A histidine sits in a loop just past an isoleucine-rich strand of the target, a tetratricopeptide repeat protein from Escherichia coli. Its ring can both hydrogen-bond and pack against other side chains, and a leucine of the starting 94-residue minibinder lay against it. All structures and outcomes here were computed, and none was tested by experiment.

Target: MIAIDVEGNEKFRRHYEANIYNIGISHCGKYASVQTAAAPGKDGNILEVINLWSKTTIFSIKPEYGWADSYFFDLDENGGLRSLKVKCKNIGYFRYTAIGIPIDVEAYKDACLYKGNFNLKVEAARALLREHPSEKNAQKALKAIEMALNEGAKDRTDWAAAAFRIKGEANDLLGNFSDALDAYEKALSFNPKIGVQRRVNALRKKLQRLK

Starting binder: MRSKSDTVYILAQSEDGRLYELSYPLDGDDDDDDREVDVVVITDDDDDDDDDDDEDDDDDGVRRVRRRMPFDEFLRGLSPAVQRAILRIIDEER

In silico complex, binder last:
């Protein structure tokens, strides 16, 4: 990445050992952002903010909000960086502090449940059940998983296995043990090593006792 | 797999104060007269034409508009000094 001023003078140059996914620049021209694609090594899958005037990296982090569509720099009256906001297409806007700390992670996860593609819905549902287990959240996760399955997750072996595992876990939390068993068995049909076999065995024993 | 960077990214400012983000592929048809490039234009104002960013709605008054356009057309919108700098950079990176 190379930055030049209005007179054609080069102000900044850096090479990344990964393809650049997207870049941004603040309105005043002081700050730039760079998000790289996944690649081996230190420059892969990073989000970096650079002060172009001092030629310094402000922060270099692993992205927390997926693949940013746009970058917005919130500046104080002296042109200092207060925060970075990223736009995730069709999902929303989410912030980092001036030093790269994500401050909207829970809002991002919640938005992914409803507005994310099937990948993001499965991941958000899994996080919801593991971090905040409850009957209410099991119902939210189950709704997101049914949407993800209908939006294409069922057509991809890895994502189908993950989605049916989360469906099983949500029904398990709700006490719907027959439905949980069915979902876990579907997950195993897509990936025998998905890591639910012990729970399947326990549920079969449990359901047998209720007869 | 490590890939060499086949794209140079240039941040430039035009004489009217607008900021541009140019993505120029180095390994494409470099002799193609009408080679297209991806450009992002950054504005203060709501220029409300067209293209649509999905929704602007962040109240910072800053808008990013993505365009794909012929490289020569993009260059002609810039000062001669900036044009020469961009062409020199591209030539040096090849």
């Amino acid at each position: 990445m190379i930055a030049i001023d209005v007179e054609g003078n080069e102000k900044f140059r850096r090479h990344y050992e990964a393809n650049i996914y997207n870049i941004g620049i603040s309105h005043c021209g002081k700050y730039a952002s760079v998000q790289t694609a996944a690649a081996p090594g230190k420059d892969g899958n990073i989000l970096e903010v650079i002060n172009l005037w001092s030629k310094t990296t402000i922060f270099s982090i692993k992205p927390e909000y997926g693949w940013a569509d746009s970058y917005f720099f919130d500046l104080d009256e002296n042109g200092g960086l207060r925060s970075l906001k990223v736009k995730c297409k069709n999902i929303g806007y989410f912030r980092y502090t001036a030093i790269g700390i994500p401050i909207d992670v829970e809002a991002y996860k919640d938005a992914c449940l409803y507005k994310g593609n099937f990948n993001l819905k499965v991941e958000a549902a899994r996080a919801l059940l593991r971090e905040h287990p409850s009957e209410k959240n099991a119902q939210k996760a189950l709704k997101a998983i049914e949407m993800a399955l209908n939006e294409g997750a069922k057509d991809r072996t890895d994502w189908a296995a993950a989605a049916f595992r989360i469906k099983g876990e949500a029904n398990d939390l709700l006490g719907n043990f027959s439905d949980a068993l069915d979902a876990y068995e579907k997950a195993l049909s897509f990936n025998p090593k998905i890591g639910v076999q012990r729970r399947v065995n326990a549920l079969r024993k449990k359901l047998q006792r209720l007869k | 797999m490590r890939s060499k960077s086949d794209t140079v990214y240039i941040l430039a400012q035009s004489e009217d104060g607008r900021l541009y983000e140019l993505s120029y592929p180095l390994d494409g048809d470099d002799d193609d007269d009408d080679r297209e490039v991806d450009v992002v234009v950054i504005t203060d104002d709501d220029d409300d034409d067209d293209d649509d960013d999905d929704e602007d709605d962040d109240d910072d008054g800053v808008r990013r508009v993505r365009r794909r356009m012929p490289f020569d057309e993009f260059l002609r919108g810039l000062s001669p000094a900036v044009q020469r700098a961009i062409l020199r950079i591209i030539d040096e990176e090849r």

That histidine was the target's H27. The binder's first strand paired with the target's backbone at I2 and I4, its second strand covered the target's I23 to I25, and its second helix lay over the target's I2, I4 and V6. Each variant was built on the best design so far, the template, and compared with it. Mutated positions always belong to the binder.

The variant with R to P at position 2 and Y to F at position 9 was predicted to bind about as strongly as the template, which stayed. Position 2 had only grazed the target. F9 kept the tyrosine's packing on the target's M1, I20 and I23 but lost its hydrogen bond to the I20 backbone, suggesting that the hydroxyl added little.

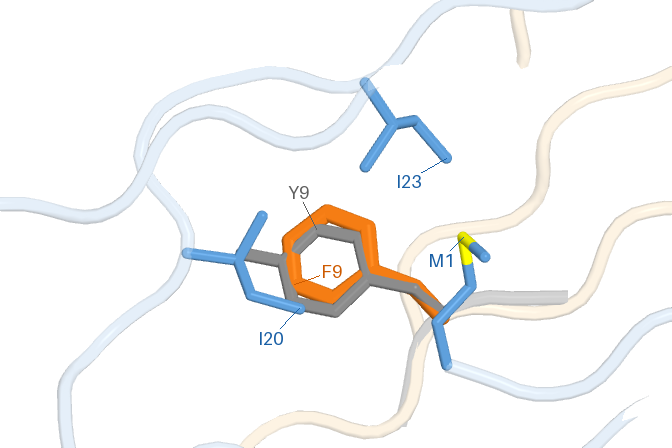
Y to F at position 9 beside the target's M1, I20 and I23, with the old side chain gray, the new one orange and target residues blue. These views use one predicted model apiece and draw its polar contacts as dashes; only those that persist from model to model count as bonds in the text.

Predicted affinity after L to A at position 11, A to W at 12 and V to T at 82 stood below the template's. No reliable pose emerged. L11 had covered the target's M1, A3, I23 and I25, and V82 its V6, so lost hydrophobic surface was a plausible cause, as was crowding by tryptophan near the target's I4.

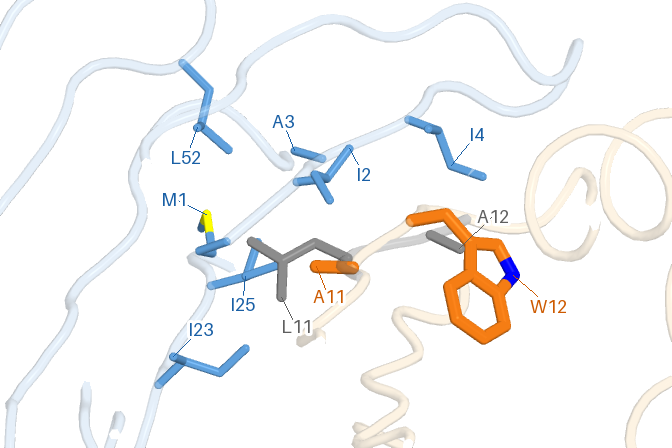
L to A at position 11 and A to W at 12, near the target's M1, A3, I4, I23 and I25.

In this model, Y to I at position 9 with I to W at 86 appeared to leave the binder worse at binding. It could not be placed with confidence. Removing the ring from the target's M1, I20 and I23, or adding bulk beside its I4, may have been responsible.

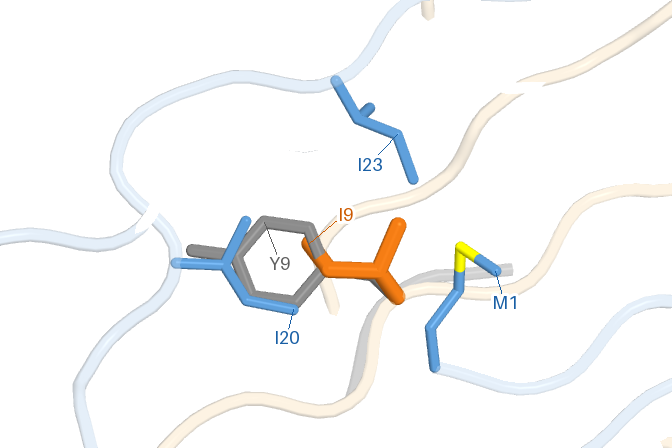
Y to I at position 9, with the target's M1, I20 and I23.

Next came D to V at position 57 and V to I at 62. Predicted binding was greatly enhanced, and this variant became the template. Both old residues had only brushed the target. Now the backbone of V57 hydrogen-bonded to the target's Y93, and the longer I62 packed on its H27. The binder's D56 also settled against the target's K87, and the binder's R64 against S70 and F72. Valine favors strands more than aspartate does and may have ordered this region, though neither mutation was tested alone.

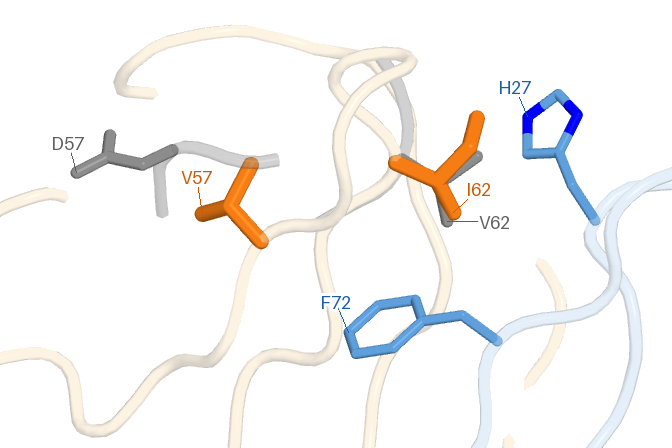
D to V at position 57 and V to I at 62, with the target's H27 and F72 and the old binder laid onto the new pose.

Once R to P at position 2 and Y to F at 9 were introduced into this template, the modelled binder became neither tighter nor weaker. P2 made no lasting contact, and F9 again preserved the ring's packing without the hydroxyl's bond. Neither was kept.

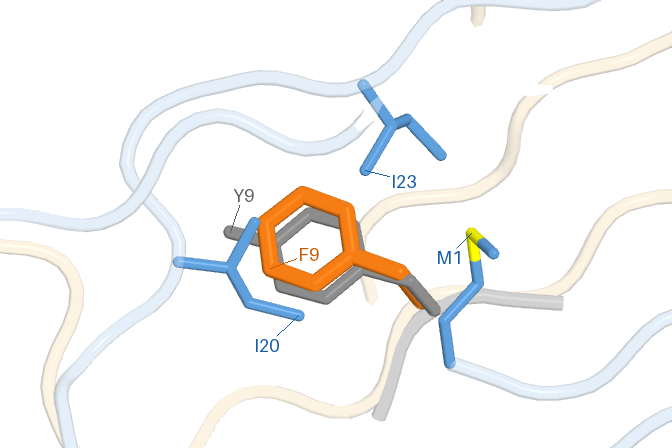
Y to F at position 9, beside the target's M1, I20 and I23.

For L to Q at position 19 with I to A at 89, the computed verdict was an improved binder, and both were carried forward. Q19 still lay on the target's I25 and G29 but left H27, while A89 still reached the target's I2. The binder's E92 came near the like-charged E10 of the target. These contacts did not explain the gain.

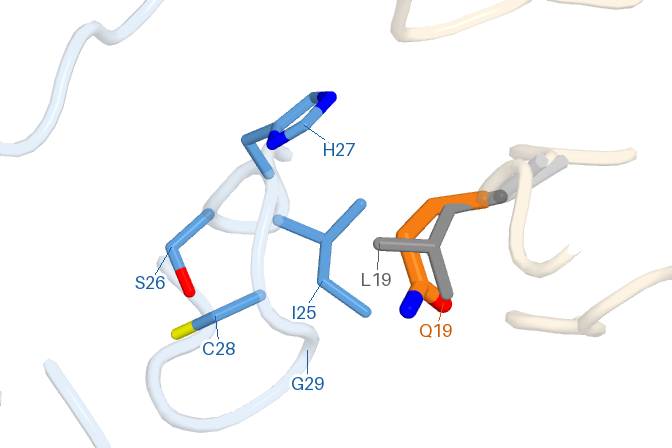
L to Q at position 19, along the target's I25 to G29.

The variant with D to E at position 56 and V to L at 57 was predicted to bind less strongly than the template. E56 kept the salt bridge to the target's K87 but left F72 and approached the target's negative D69. L57 lost the backbone bond to the target's Y93, and the binder's R64 lost its bonds to I23 and S70. This patch seemed to suit the shorter side chains.

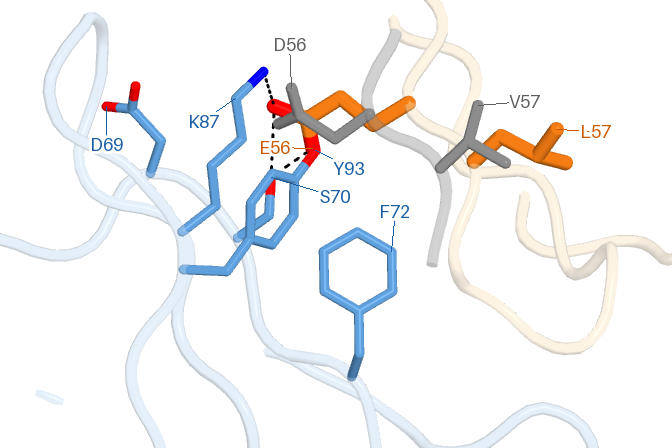
D to E at position 56 and V to L at 57, among the target's D69, S70, F72, K87 and Y93.

Modelled affinity after Y to H at position 9, A to Q at 12 and T to N at 43 stood far below the template's. The smaller, more polar H9 lost the target's M1 and the bond to I20. Q12 only skimmed the target's I4 to V6, and N43 lost a faint touch on H27. The binder's E21 also lost its bond to the target's I25 backbone, so the damage may have spread across both strands.

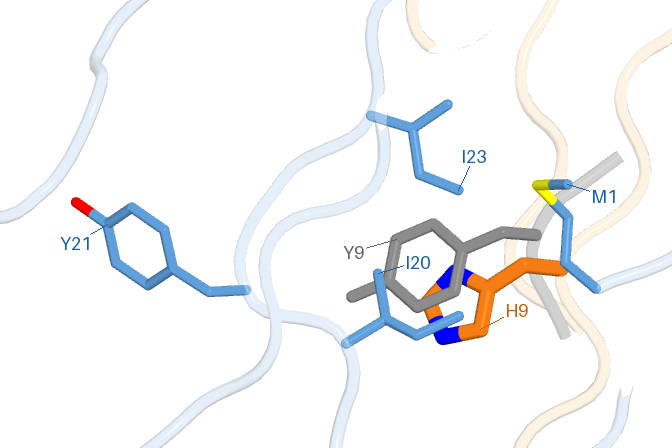
Y to H at position 9, with the target's M1, I20, Y21 and I23.

In the model, Q to T at position 13, D to T at 44 and D to N at 58 appeared to leave the binder better at binding, and all joined the template. Where glutamine had made only glancing contact, the strand-favoring T13 paired with the target's I4 backbone and packed on V6. T44 closed onto the target's H27. N58 stayed on the target's F72 and added a hydrogen bond to K85. Each could have contributed.

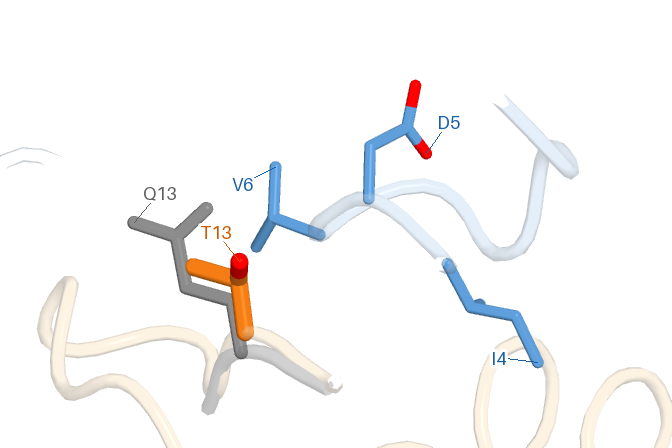
Q to T at position 13, beside the target's I4, D5 and V6.

R to P at position 2 and Y to F at 9 were then examined on this template. Predicted binding was essentially unaffected, and the template stood. P2 now rested on the target's Y21, to no evident benefit, and F9 packed as tyrosine had.

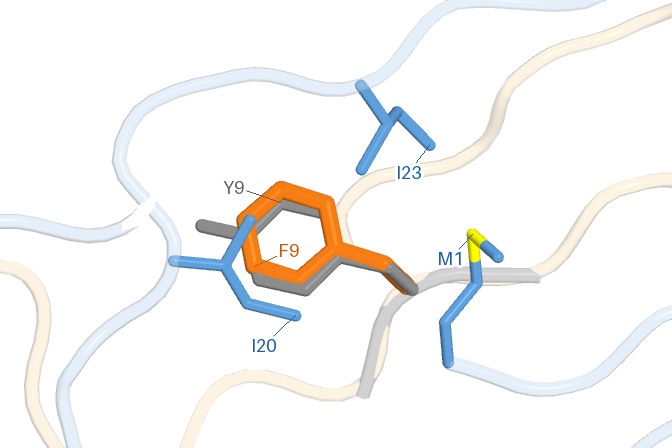
Y to F at position 9, against the target's M1, I20 and I23.

With S to D at position 3 and Y to F at 9, the binder was expected to be neither tighter nor weaker, and was set aside. D3 gave up a marginal contact with the target's N19, while F9 retained the packing that seemed to matter there.

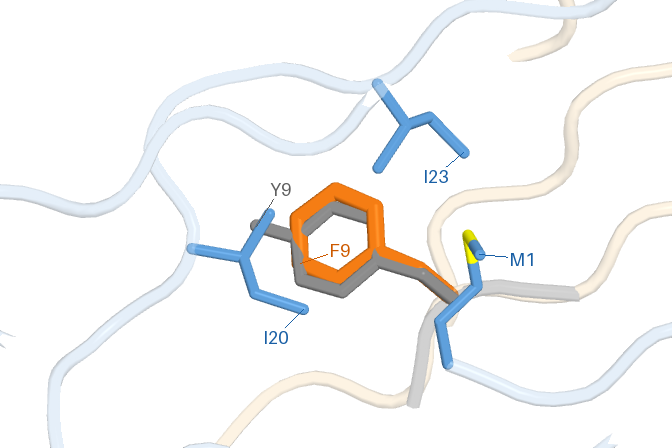
Y to F at position 9, near the target's M1, I20 and I23.

For V to D at position 8, E to D at 21 and E to Q at 93, the computed verdict was a severely impaired binder. Its pose was uncertain. E21 had stretched along the target's I23 to I25 and bonded to the I25 backbone, perhaps beyond aspartate's reach. D8 placed a charge in a strand near the target's I2, and Q93 could form no salt bridge with its R13. Their separate costs remained unknown.

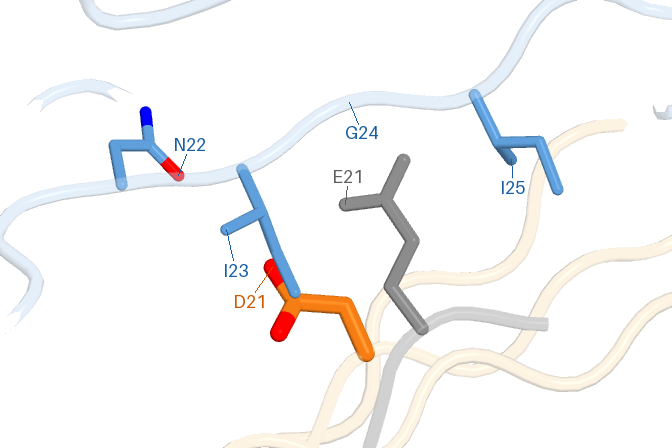
E to D at position 21, along the target's N22 to I25.

The variant with Y to F at position 9 and E to P at 15 was expected to bind about as strongly as the template, which remained. F9 behaved as before, and the loop residue P15, like the glutamate, only grazed the target's V6.

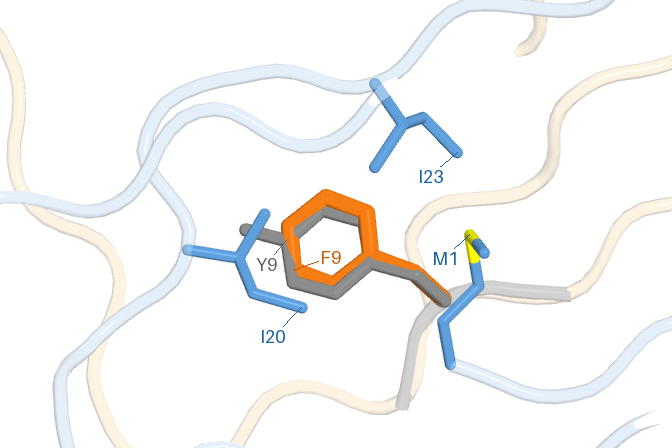
Y to F at position 9, shown with the target's M1, I20 and I23.

Predicted affinity after Y to I at position 9 and E to Q at 93 stood far below the template's. I9 still touched the target's M1, I20 and I23, though isoleucine lacks a ring's broad face. Q93 lost the salt bridge to the target's R13 and most contact with I2. Farther off, the binder's D56 and I62 left the target's F72. Either mutation could have been at fault.

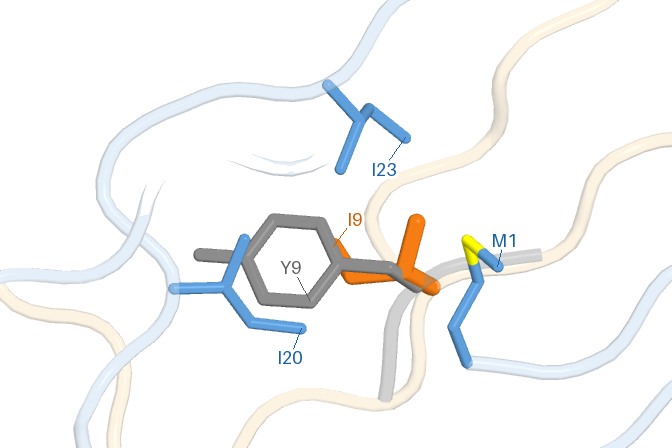
Y to I at position 9, beside the target's M1, I20 and I23.

In this model, R to P at position 2 with S to D at 3 appeared to leave binding no better or worse, and neither was adopted. These loop positions made little or no target contact before or after.

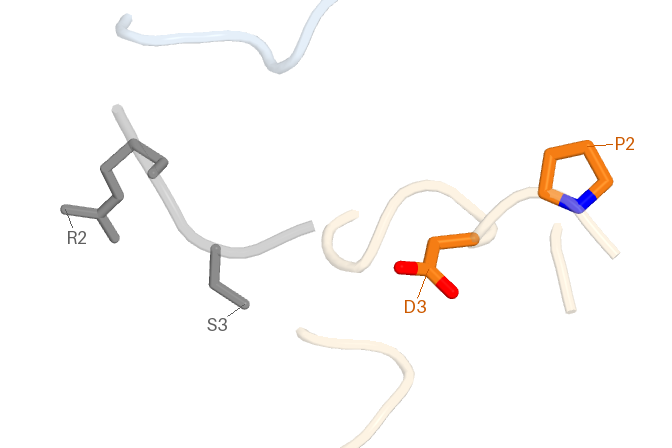
R to P at position 2 and S to D at 3, with the old binder laid onto the new pose and no target residue close enough to draw.

Then came V to A at position 8 and A to F at 89. Computed binding was about unchanged, so the template stayed. A8 lost a light touch on the target's I2, while F89 spread from I2 onto M1 and R13. The binder's I86 left the target's I4, and its E93 lost the salt bridge to R13, so gains and losses may have cancelled.

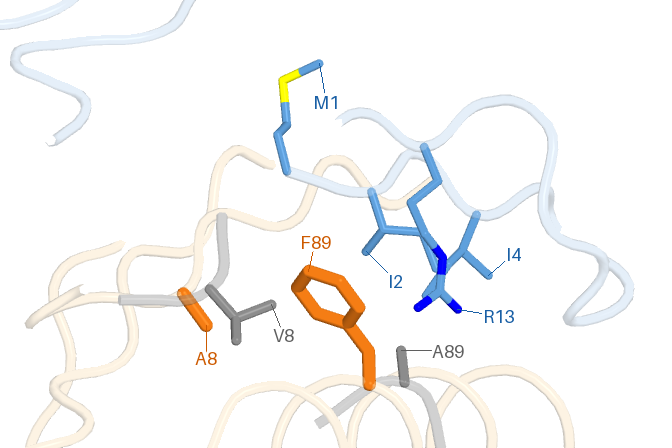
A to F at position 89 and V to A at 8, with the target's M1, I2, I4 and R13.

Once A to Q at position 12, R to G at 64 and E to A at 93 were introduced, the binder was predicted to be much weaker, and its pose shifted. G64 lost the arginine's hydrogen bonds to the target's I23 and S70 and its packing on F72. A93 let go of the target's I2 and R13, and Q12 only skimmed I4 to V6. Stripping long side chains from separate patches probably loosened the fit.

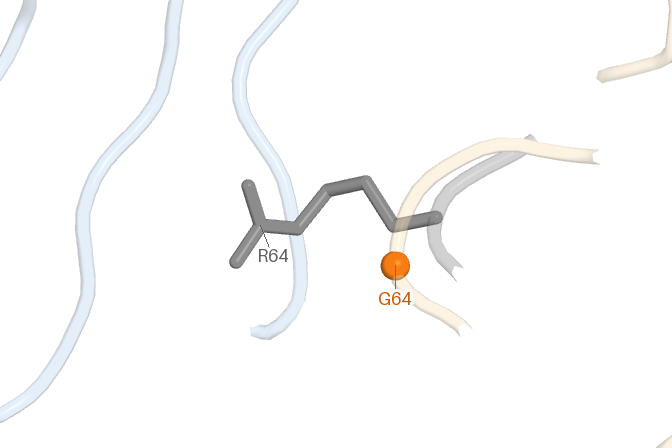
R to G at position 64, with the old binder laid onto the new pose and no target residue close enough to draw.

The best design therefore carried T13, Q19, T44, V57, N58, I62 and A89, and was predicted to bind far better than the start.

Final binder: MRSKSDTVYILATSEDGRQYELSYPLDGDDDDDDREVDVVVITTDDDDDDDDDDEDVNDDGIRRVRRRMPFDEFLRGLSPAVQRAILRAIDEER

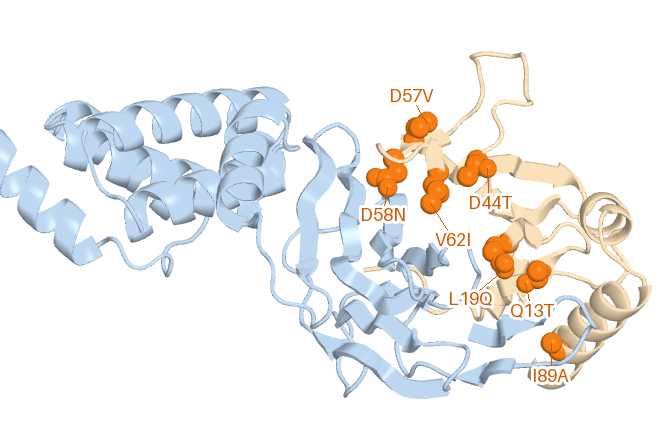
The final complex, with the target pale blue, the binder pale orange and side chains that differ from the start as orange spheres.

The predictions favored a binder strand paired with the target's I2 and I4, bearing tyrosine or phenylalanine at 9, leucine at 11 and threonine at 13 over the neighboring hydrophobic residues. They favored the binder's E21 along the target's I23 to I25, and I42, T44, I62 and Q19 around its H27. Facing the target's S70, F72, K85, K87 and Y93, the preferred binder residues were a short acid at 56, valine at 57, asparagine at 58 and arginine at 64. The binder's helix covered the target's I2, I4 and V6 with nonpolar side chains, accepted alanine or phenylalanine at 89, and offered E93 to the target's R13, although that salt bridge could be traded for packing. Binder positions 2, 3 and 15 were tolerant.

The predictions disfavored variants that put isoleucine or histidine at 9, enlarged 12 or 86, shortened 11, 21 or 64, lengthened 56 and 57, or replaced E93. These mutations always came with others, so each warning was an inference from a combination.